Substitutions in an antibody Fv against a cytochrome c domain-containing protein

The target is a cytochrome c domain-containing protein from Pseudomonadota: MKRPPARAMLFVLAAGAALENAAAGDRELGEYLSTECVTCHRASGAAQGIPKITGWPEDQFIAVMNAYKDKQRDNPVMQTIAGRLEAGDIAALAAYFRTQK

Starting Fv, with the heavy and light chains each numbered sequentially: VH: QVQLVQSGAEVKKPGASVKVSCKAFGYTFTDHSIHWVRQAPGQGLEWVGWIQLESGYTNYAQKFQGRVTMTRDTSISTAYMELSRLRSDDTAVYYCARENHSFDGEQFLAYWGQGTMVTVSS VL: DIQMTQSPSSVSASVGDRVTIACRASQSVFIALNWYQQRPGKAPQLLIYATDDLQSGVPSRFSGSGSGTDFTLTINSLQPEDFATYYCQQMLRASYTFGGGTKLEIK

A model of the two together, with the target as the first chain:
Amino acid sequence: MKRPPARAMLFVLAAGAALENAAAGDRELGEYLSTECVTCHRASGAAQGIPKITGWPEDQFIAVMNAYKDKQRDNPVMQTIAGRLEAGDIAALAAYFRTQK
Amino acid sequence: QVQLVQSGAEVKKPGASVKVSCKAFGYTFTDHSIHWVRQAPGQGLEWVGWIQLESGYTNYAQKFQGRVTMTRDTSISTAYMELSRLRSDDTAVYYCARENHSFDGEQFLAYWGQGTMVTVSS
Amino acid sequence: DIQMTQSPSSVSASVGDRVTIACRASQSVFIALNWYQQRPGKAPQLLIYATDDLQSGVPSRFSGSGSGTDFTLTINSLQPEDFATYYCQQMLRASYTFGGGTKLEIK
Repeated sequence: MKRPPARAMLFVLAAGAALENAAAGDRELGEYLSTECVTCHRASGAAQGIPKITGWPEDQFIAVMNAYKDKQRDNPVMQTIAGRLEAGDIAALAAYFRTQK
Repeated sequence: QVQLVQSGAEVKKPGASVKVSCKAFGYTFTDHSIHWVRQAPGQGLEWVGWIQLESGYTNYAQKFQGRVTMTRDTSISTAYMELSRLRSDDTAVYYCARENHSFDGEQFLAYWGQGTMVTVSS
Repeated sequence: DIQMTQSPSSVSASVGDRVTIACRASQSVFIALNWYQQRPGKAPQLLIYATDDLQSGVPSRFSGSGSGTDFTLTINSLQPEDFATYYCQQMLRASYTFGGGTKLEIK
């Protein structure tokens, strides 16, 4: 659906200029953590009113997950899920789901 | 189909409280949050807060913290907003609205009650 | 709280005109920006959600654009029923604040 396009600003991660292993580790952690997400956020979930979460820009994904964690967006299930995640977990999930279709 | 029906107009004196009801029809009541939005005469829309109907969890705008209480009775599919220690600038139409979600998880208020006029005067 | 600033506060226009209404957020709301129409004495009605998605039944002369902090509602070829007040609202996170409104009046 209509998300801000992935911005080329990802090329300006200054900390990333010297380090590659952090990004790879984030995606692997993200993949591991994602198993709870995909039980509900399946490709067929749209028919059940469950949003597609693949392809989101990382910053938008992180902002929405933090809003759930802070209980500033509705959905008790998502608030519970987000409440169990640390900031690093949310960043890892964002990196993983950004690359998924 | 989806409909929100609010209680009737209220006239109150300063210092009193008011409780407005919002009865939901045409959907599973606990599947969607209810938001409360008010509008003083000739003024814009002001978000008051929301209640998560399954859990009862609430979030209030800071301006109303300590004076507003949102509750629900799931057995009759009805949400309530109570505002205490009323003052003349609380005179407004109070709307309930149901939170909807898009396919991509974006939130919006597509279904609104008819509004309840609350007049606070000496 | 995320503050929403609408401009102009009012505009006079004629049937057939093109009108644009601006909405600015004090911090990024990404695409989480909705537009509502309110006719006198009526509850608000959703026009556009997620910046540019038209609610079912809304005429195509309405369109939305923007992202982040700057958003625009455009009404092409105004009709008599379009003279109303328009509100933006962010729904990224609570408090789910509204803009101050733009009253569209017949010239």

Every structure and outcome here reflects a computed view of the interface, not a laboratory measurement.

The first mutant changes light Ala94 to Leu in CDR-L3. The predicted change in binding is a decrease relative to the parent, meaning the best design so far. Light Ala94 rests against target Gln72, and their backbones share a hydrogen bond. With Leu, the complex cannot be placed reliably. Backbones this close may leave too little room for a side chain as long as Leu. Ala stays.

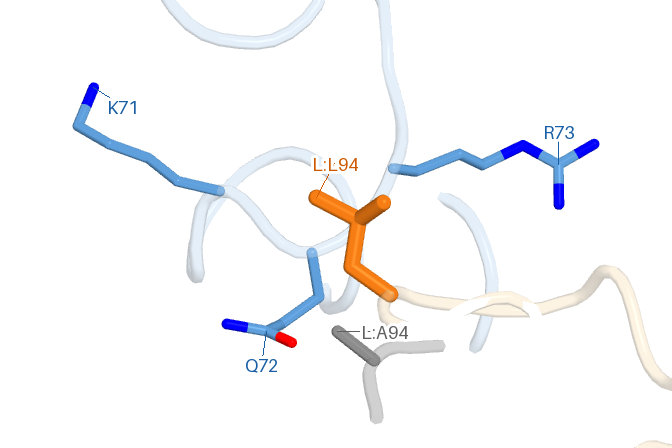
Light Ala94 to Leu, with the old side chain in gray, the new one in orange, and target Lys71, Gln72 and Arg73 in blue. The close-ups each come from a single predicted structure, whose polar contacts are dashed; a bond that most other predictions lack is treated as absent in the text.

Next is light Leu92 to Gln, in the same loop. As far as binding the target goes, the substitution is predicted to be detrimental. Light Leu92 hydrogen bonds to target Arg73 through its backbone, while the mutant yields no dependable binding geometry. Gln has the same backbone atoms, so that contact alone does not explain the loss. The hydrophobic side chain may help hold the loop in shape, and it is kept.

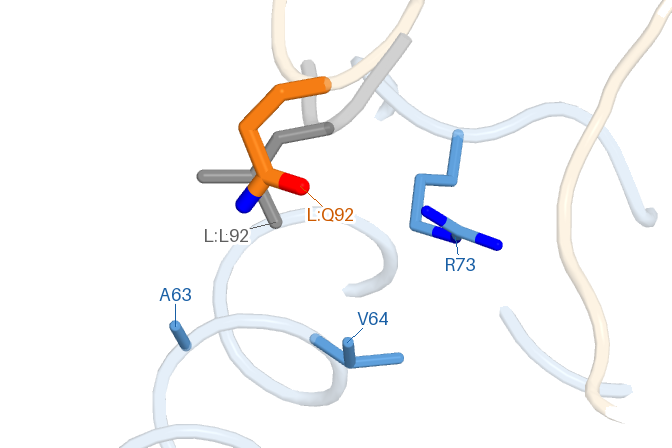
Light Leu92 to Gln, with target Ala63, Val64 and Arg73.

What light Arg93 to Trp produces, in the prediction, is weaker binding. This CDR-L3 arginine lies against target Ala67 and Gln72 and forms a salt bridge with target Asp70, where a helix gives way to a loop. The mutant's placement is uncertain. Trp offers plenty of surface, but it is rigid and uncharged, and probably cannot replace a flexible side chain that reaches a carboxylate. Arg stays.

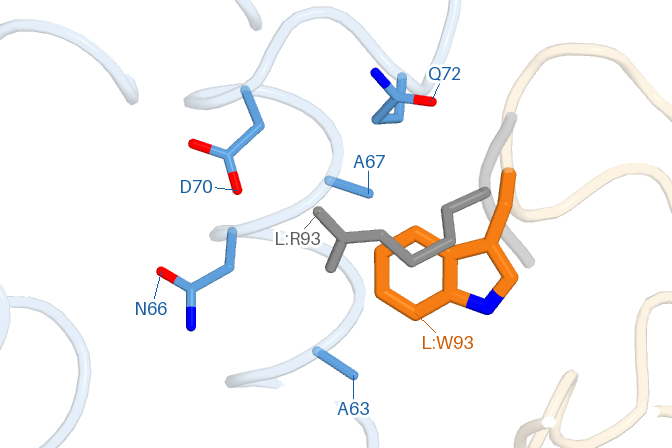
Light Arg93 to Trp, with target Ala63, Asn66, Ala67, Asp70 and Gln72.

The heavy Glu106 to Ser mutant, in CDR-H3, is expected to keep about the affinity of the parent. Glu only grazes target Gln60, and Ser makes no lasting contact. Elsewhere, heavy Ser33 stops packing against target Asp74. Neither contact appears to count for much here, and the parent is unchanged.

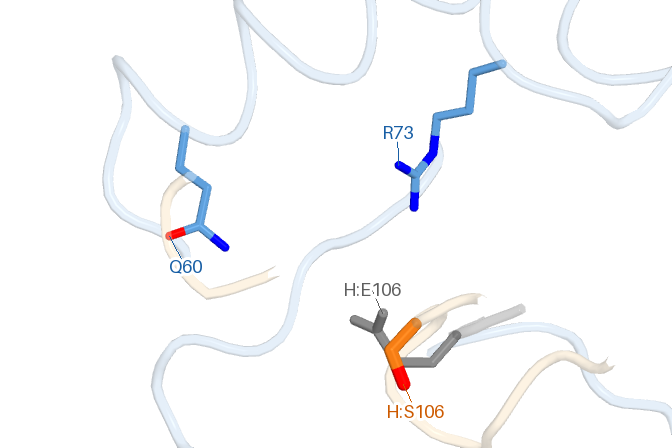
Heavy Glu106 to Ser, with target Gln60 and Arg73.

When heavy Asp104 to Asn is introduced into CDR-H3 of the parent, modelled binding is left essentially unchanged. Asp brushes target Pro51, Lys52 and Trp56, and Asn still brushes Pro51 and Trp56. The substitution removes the charge while preserving the size, which suggests that any attraction to target Lys52 contributes little. It is not carried forward.

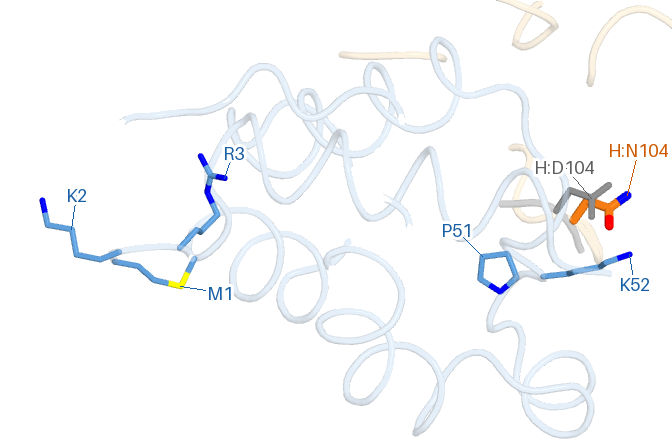
Heavy Asp104 to Asn, with target Met1, Lys2, Arg3, Pro51 and Lys52.

For light Arg93 to Pro, the computed change in binding is a decrease. No trustworthy arrangement of the complex emerges, but Pro clearly cannot make the parent's salt bridge to target Asp70. Its ring also constrains the backbone between light Leu92 and Ala94, which both hydrogen bond to the target through their main chains. Either effect could account for the result, and Arg is retained.

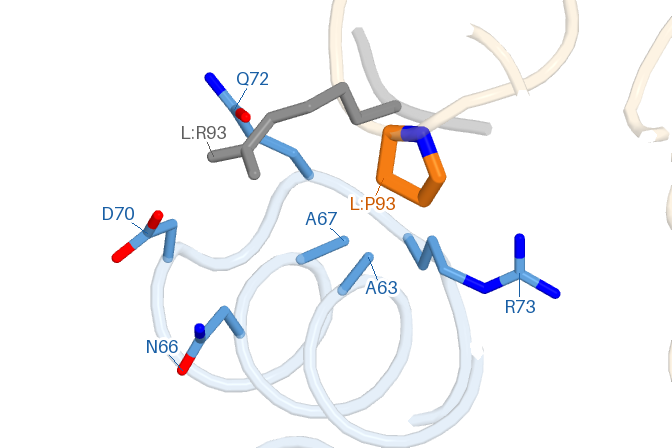
Light Arg93 to Pro, laid onto the parent's pose, with target Ala67, Asp70, Gln72 and Arg73.

As far as predicted binding goes, heavy Phe103 to Leu is neutral. In the parent, this CDR-H3 ring leans on target Ala46. Leu makes only glancing contact with target Ala46, Ile50, Pro51 and Lys52. The aromatic ring seems to supply little that a smaller hydrophobic group cannot, but with nothing gained, Phe stays.

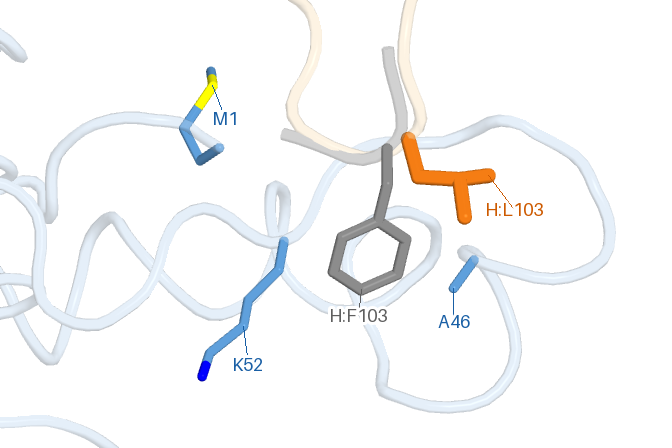
Heavy Phe103 to Leu, with target Met1, Ala46 and Lys52.

What heavy Glu106 to Asp produces is essentially unaltered binding in the prediction. The shorter acid gives up the faint contact with target Gln60 and finds no steady replacement. The hydrogen bond from the backbone of heavy Gly105 to target Arg73 also disappears. That loss may be tolerated because several other binder residues hold the same arginine. The parent stands.

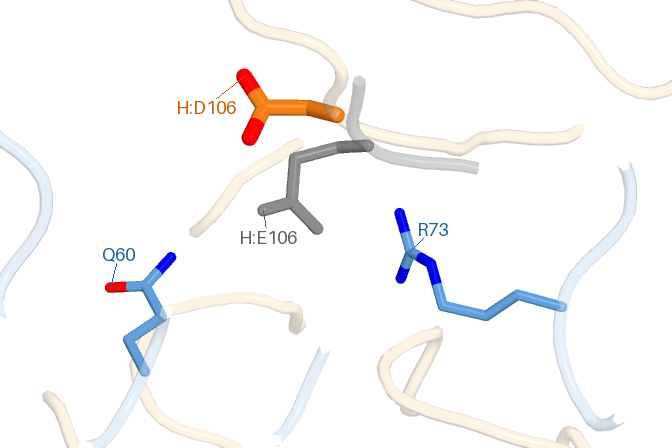
Heavy Glu106 to Asp, with target Gln60 and Arg73.

The heavy Asp104 to Phe mutant is predicted to lose affinity for the target. Asp sits at the fringe of target Pro51, Lys52 and Trp56. Proline and tryptophan can be good partners for an aromatic ring, yet the mutant settles into no convincing pose. The bulky ring may crowd this edge or disturb CDR-H3, though there are no reliable contacts to confirm either. The substitution is dropped.

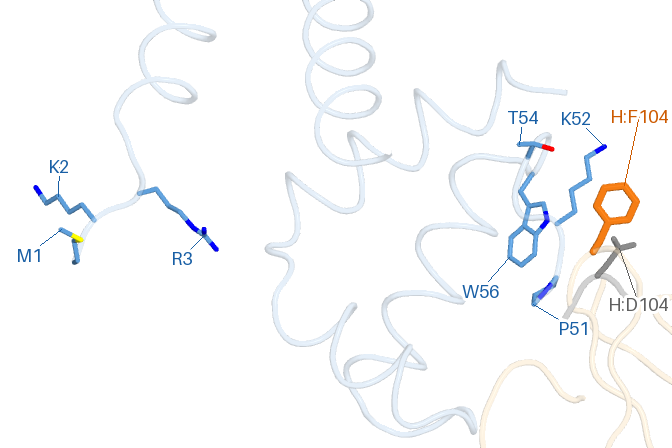
Heavy Asp104 to Phe, with target residues including Pro51, Lys52, Thr54 and Trp56.

When heavy Asp104 to Glu is introduced, computed binding stays about the same. Glu keeps the charge and adds a methylene group. The mutant's pose is doubtful, so it is unclear whether the marginal contacts with target Pro51, Lys52 and Trp56 survive, and the structure cannot explain the tie. Asp remains in the parent.

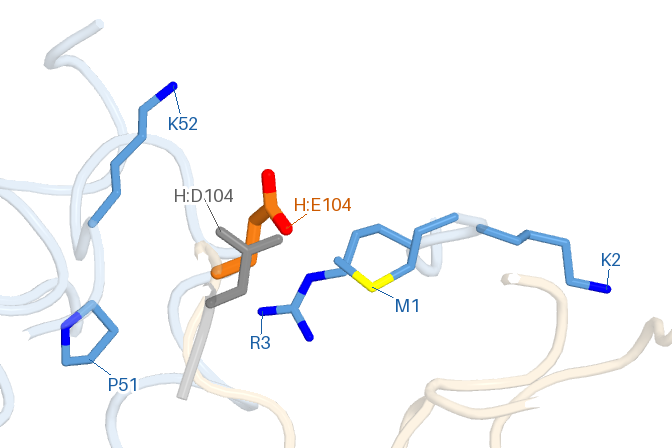
Heavy Asp104 to Glu, with target Met1, Lys2, Arg3, Pro51 and Lys52.

For light Ala32 to Phe, in CDR-L1, the predicted change in binding is a large increase. Ala makes no consistent contact with the target, whereas Phe packs against target Gln60 and Val64, one turn apart on a helix. Light Phe30 already covers neighbouring target Asp59, Gln60 and Ala63. The new ring probably fills an empty space and extends this patch, burying the hydrophobic valine. Across the interface, heavy Glu99 now packs against target Asp74, and heavy Ser33 no longer does. This mutant becomes the parent.

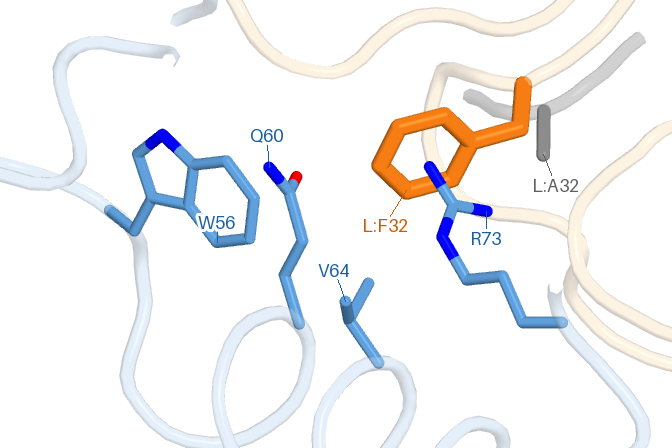
Light Ala32 to Phe, with target Trp56, Gln60, Val64 and Arg73.

Heavy Glu99 to Leu, in CDR-H3, is predicted to be beneficial as far as binding the target goes. Glu presses a negative charge close to another on target Asp74. Leu keeps the packing without the charge, so relief of repulsion is the likely reason. Target Asp74 also gains hydrogen bonds with heavy His35 and, through its backbone, with heavy Gln107. Target Gln72 gains packing from heavy Trp50 but loses hydrogen bonds with heavy Asn59 and light Tyr96. Heavy Leu99 is carried forward alongside light Phe32.

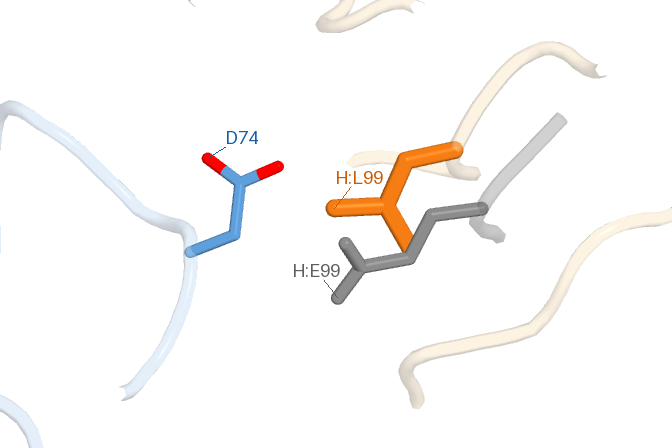
Heavy Glu99 to Leu, with target Asp74.

What light Arg93 to Thr produces in this parent is weaker predicted binding. Thr scarcely reaches target Ala67 and Gln72, and the salt bridge to target Asp70 is gone. Heavy Trp50 also loses its packing against target Gln72 and Arg73, although heavy Asn59 regains its hydrogen bond to that glutamine. Together with the Trp and Pro mutants, this suggests that the position needs the reach and positive charge of Arg, which stays.

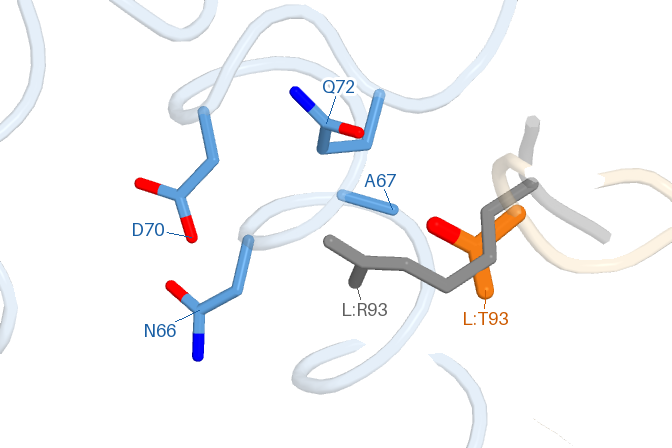
Light Arg93 to Thr, with target Asn66, Ala67, Asp70 and Gln72.

The heavy Glu106 to Gly mutant is expected to gain affinity for the target. In the current parent, Glu lies against target Pro51, while Gly only skims target Arg73. The new packing comes from heavy Phe103, which settles against target Pro51 and Lys52 and forms a backbone-to-backbone hydrogen bond with the lysine. Glycine's small size and flexibility may let CDR-H3 fit this target loop more closely. Ser was neutral here, which hints that removing the charge is not enough, although it was tried in an earlier parent. Heavy Gly106 joins the parent.

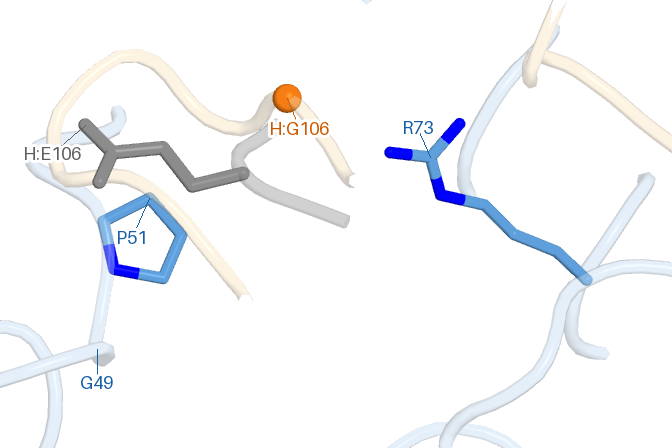
Heavy Glu106 to Gly, with target Gly49, Pro51 and Arg73.

When heavy Asp104 to Ser is introduced, predicted binding is essentially unchanged. Both residues make only slight contact with target Pro51 and Trp56. As with Asn and Glu, one polar side chain seems about as good as another at this peripheral position. Asp is kept.

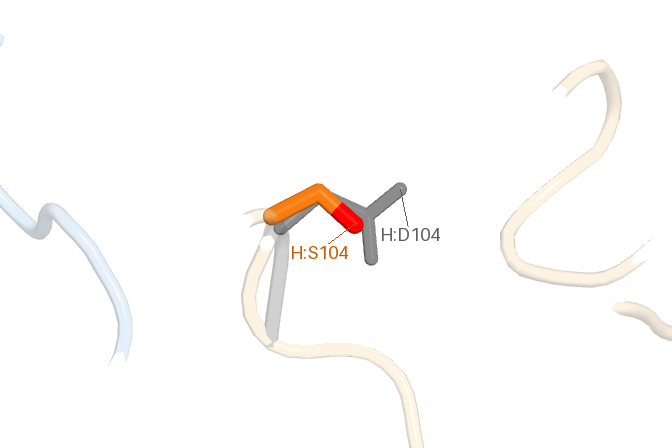
Heavy Asp104 to Ser, with no target residue close enough to be drawn.

For light Ala94 to Val, the modelled change in binding is essentially none. Val preserves both the packing against target Gln72 and the hydrogen bond between their backbones. The site appears to accept a compact branched side chain without rewarding it. The longer Leu fared worse, but in a different parent, so size may not be the whole explanation. Ala stays.

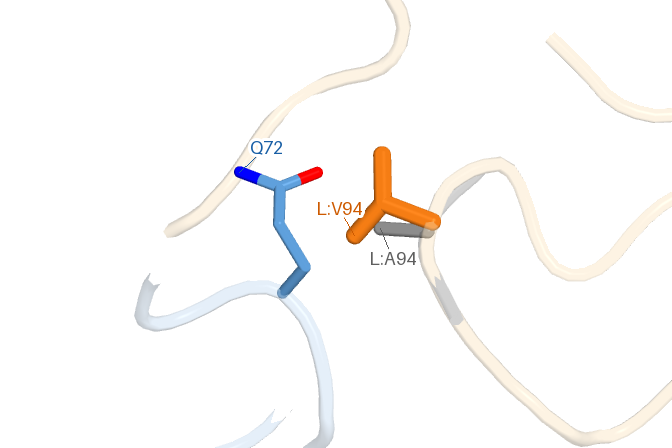
Light Ala94 to Val, with target Gln72.

As far as binding the target goes, heavy Phe103 to Ala is computed to be neutral. Ala gives up the ring's packing against target Pro51 and Lys52, rests on target Ala46 instead, and keeps the main-chain hydrogen bond with target Lys52. This suggests that the benefit of heavy Gly106 owes more to the placement of the loop's backbone than to the ring. The parent is retained.

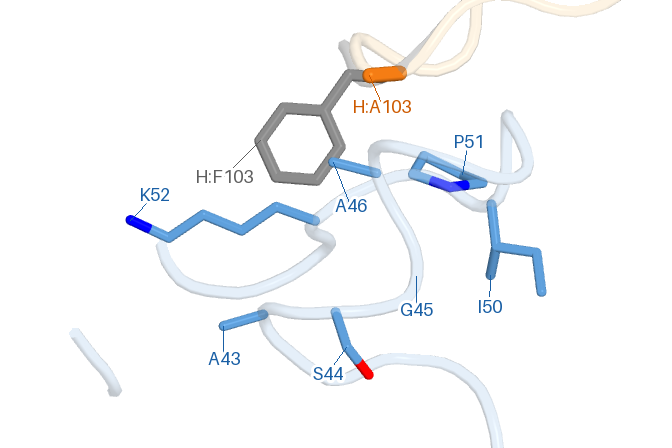
Heavy Phe103 to Ala, with target residues including Ala46, Ile50, Pro51 and Lys52.

The best design overall combines light Ala32 to Phe, heavy Glu99 to Leu and heavy Glu106 to Gly. It is predicted to bind far better than the starting Fv, and its interface is modelled with confidence.

Final sequence: VH: QVQLVQSGAEVKKPGASVKVSCKAFGYTFTDHSIHWVRQAPGQGLEWVGWIQLESGYTNYAQKFQGRVTMTRDTSISTAYMELSRLRSDDTAVYYCARLNHSFDGGQFLAYWGQGTMVTVSS VL: DIQMTQSPSSVSASVGDRVTIACRASQSVFIFLNWYQQRPGKAPQLLIYATDDLQSGVPSRFSGSGSGTDFTLTINSLQPEDFATYYCQQMLRASYTFGGGTKLEIK

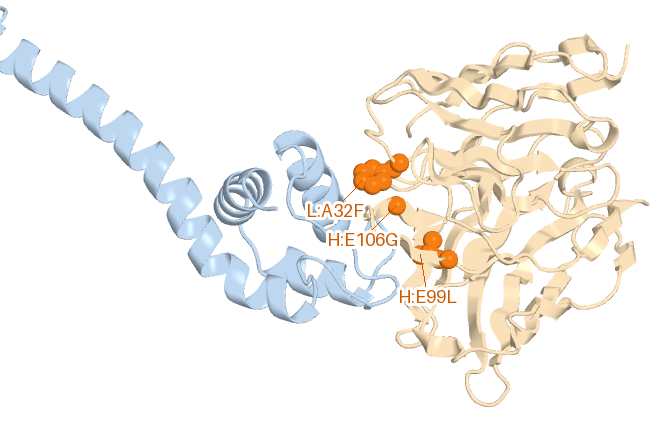
The whole final complex, with the target in pale blue, the binder in pale orange, and the side chains that differ from the start as orange spheres.

The predictions favor a binder that surrounds the target loop from Lys71 to Asn75. Target Asp74 is best met by uncharged partners, with hydrogen bonds from heavy Ser33, His35 and Gln52, packing from heavy Trp50 and Leu99, and bonds to its backbone from heavy Gln107 and light Tyr96. Target Arg73 is held by the backbones of heavy Gly105 and light Met91 and Leu92. Target Gln72 pairs with the backbone of a compact residue, Ala or Val, at light position 94.

Along the adjoining target helix, the favored design has aromatic rings at light positions 30 and 32 to cover target Asp59, Gln60, Ala63 and Val64, and Arg at light position 93 to reach target Asp70. Near target Pro51 and Lys52, backbone fit appears to matter more than side chains. Gly is preferred at heavy position 106, while heavy position 103 accepts Phe, Leu or Ala, and heavy position 104 accepts a range of polar residues.

The predictions argue against an acid at heavy position 99, Phe at heavy position 104, Gln in place of light Leu92, a side chain as long as Leu at light position 94, and any substitution that gives up the salt bridge of light Arg93.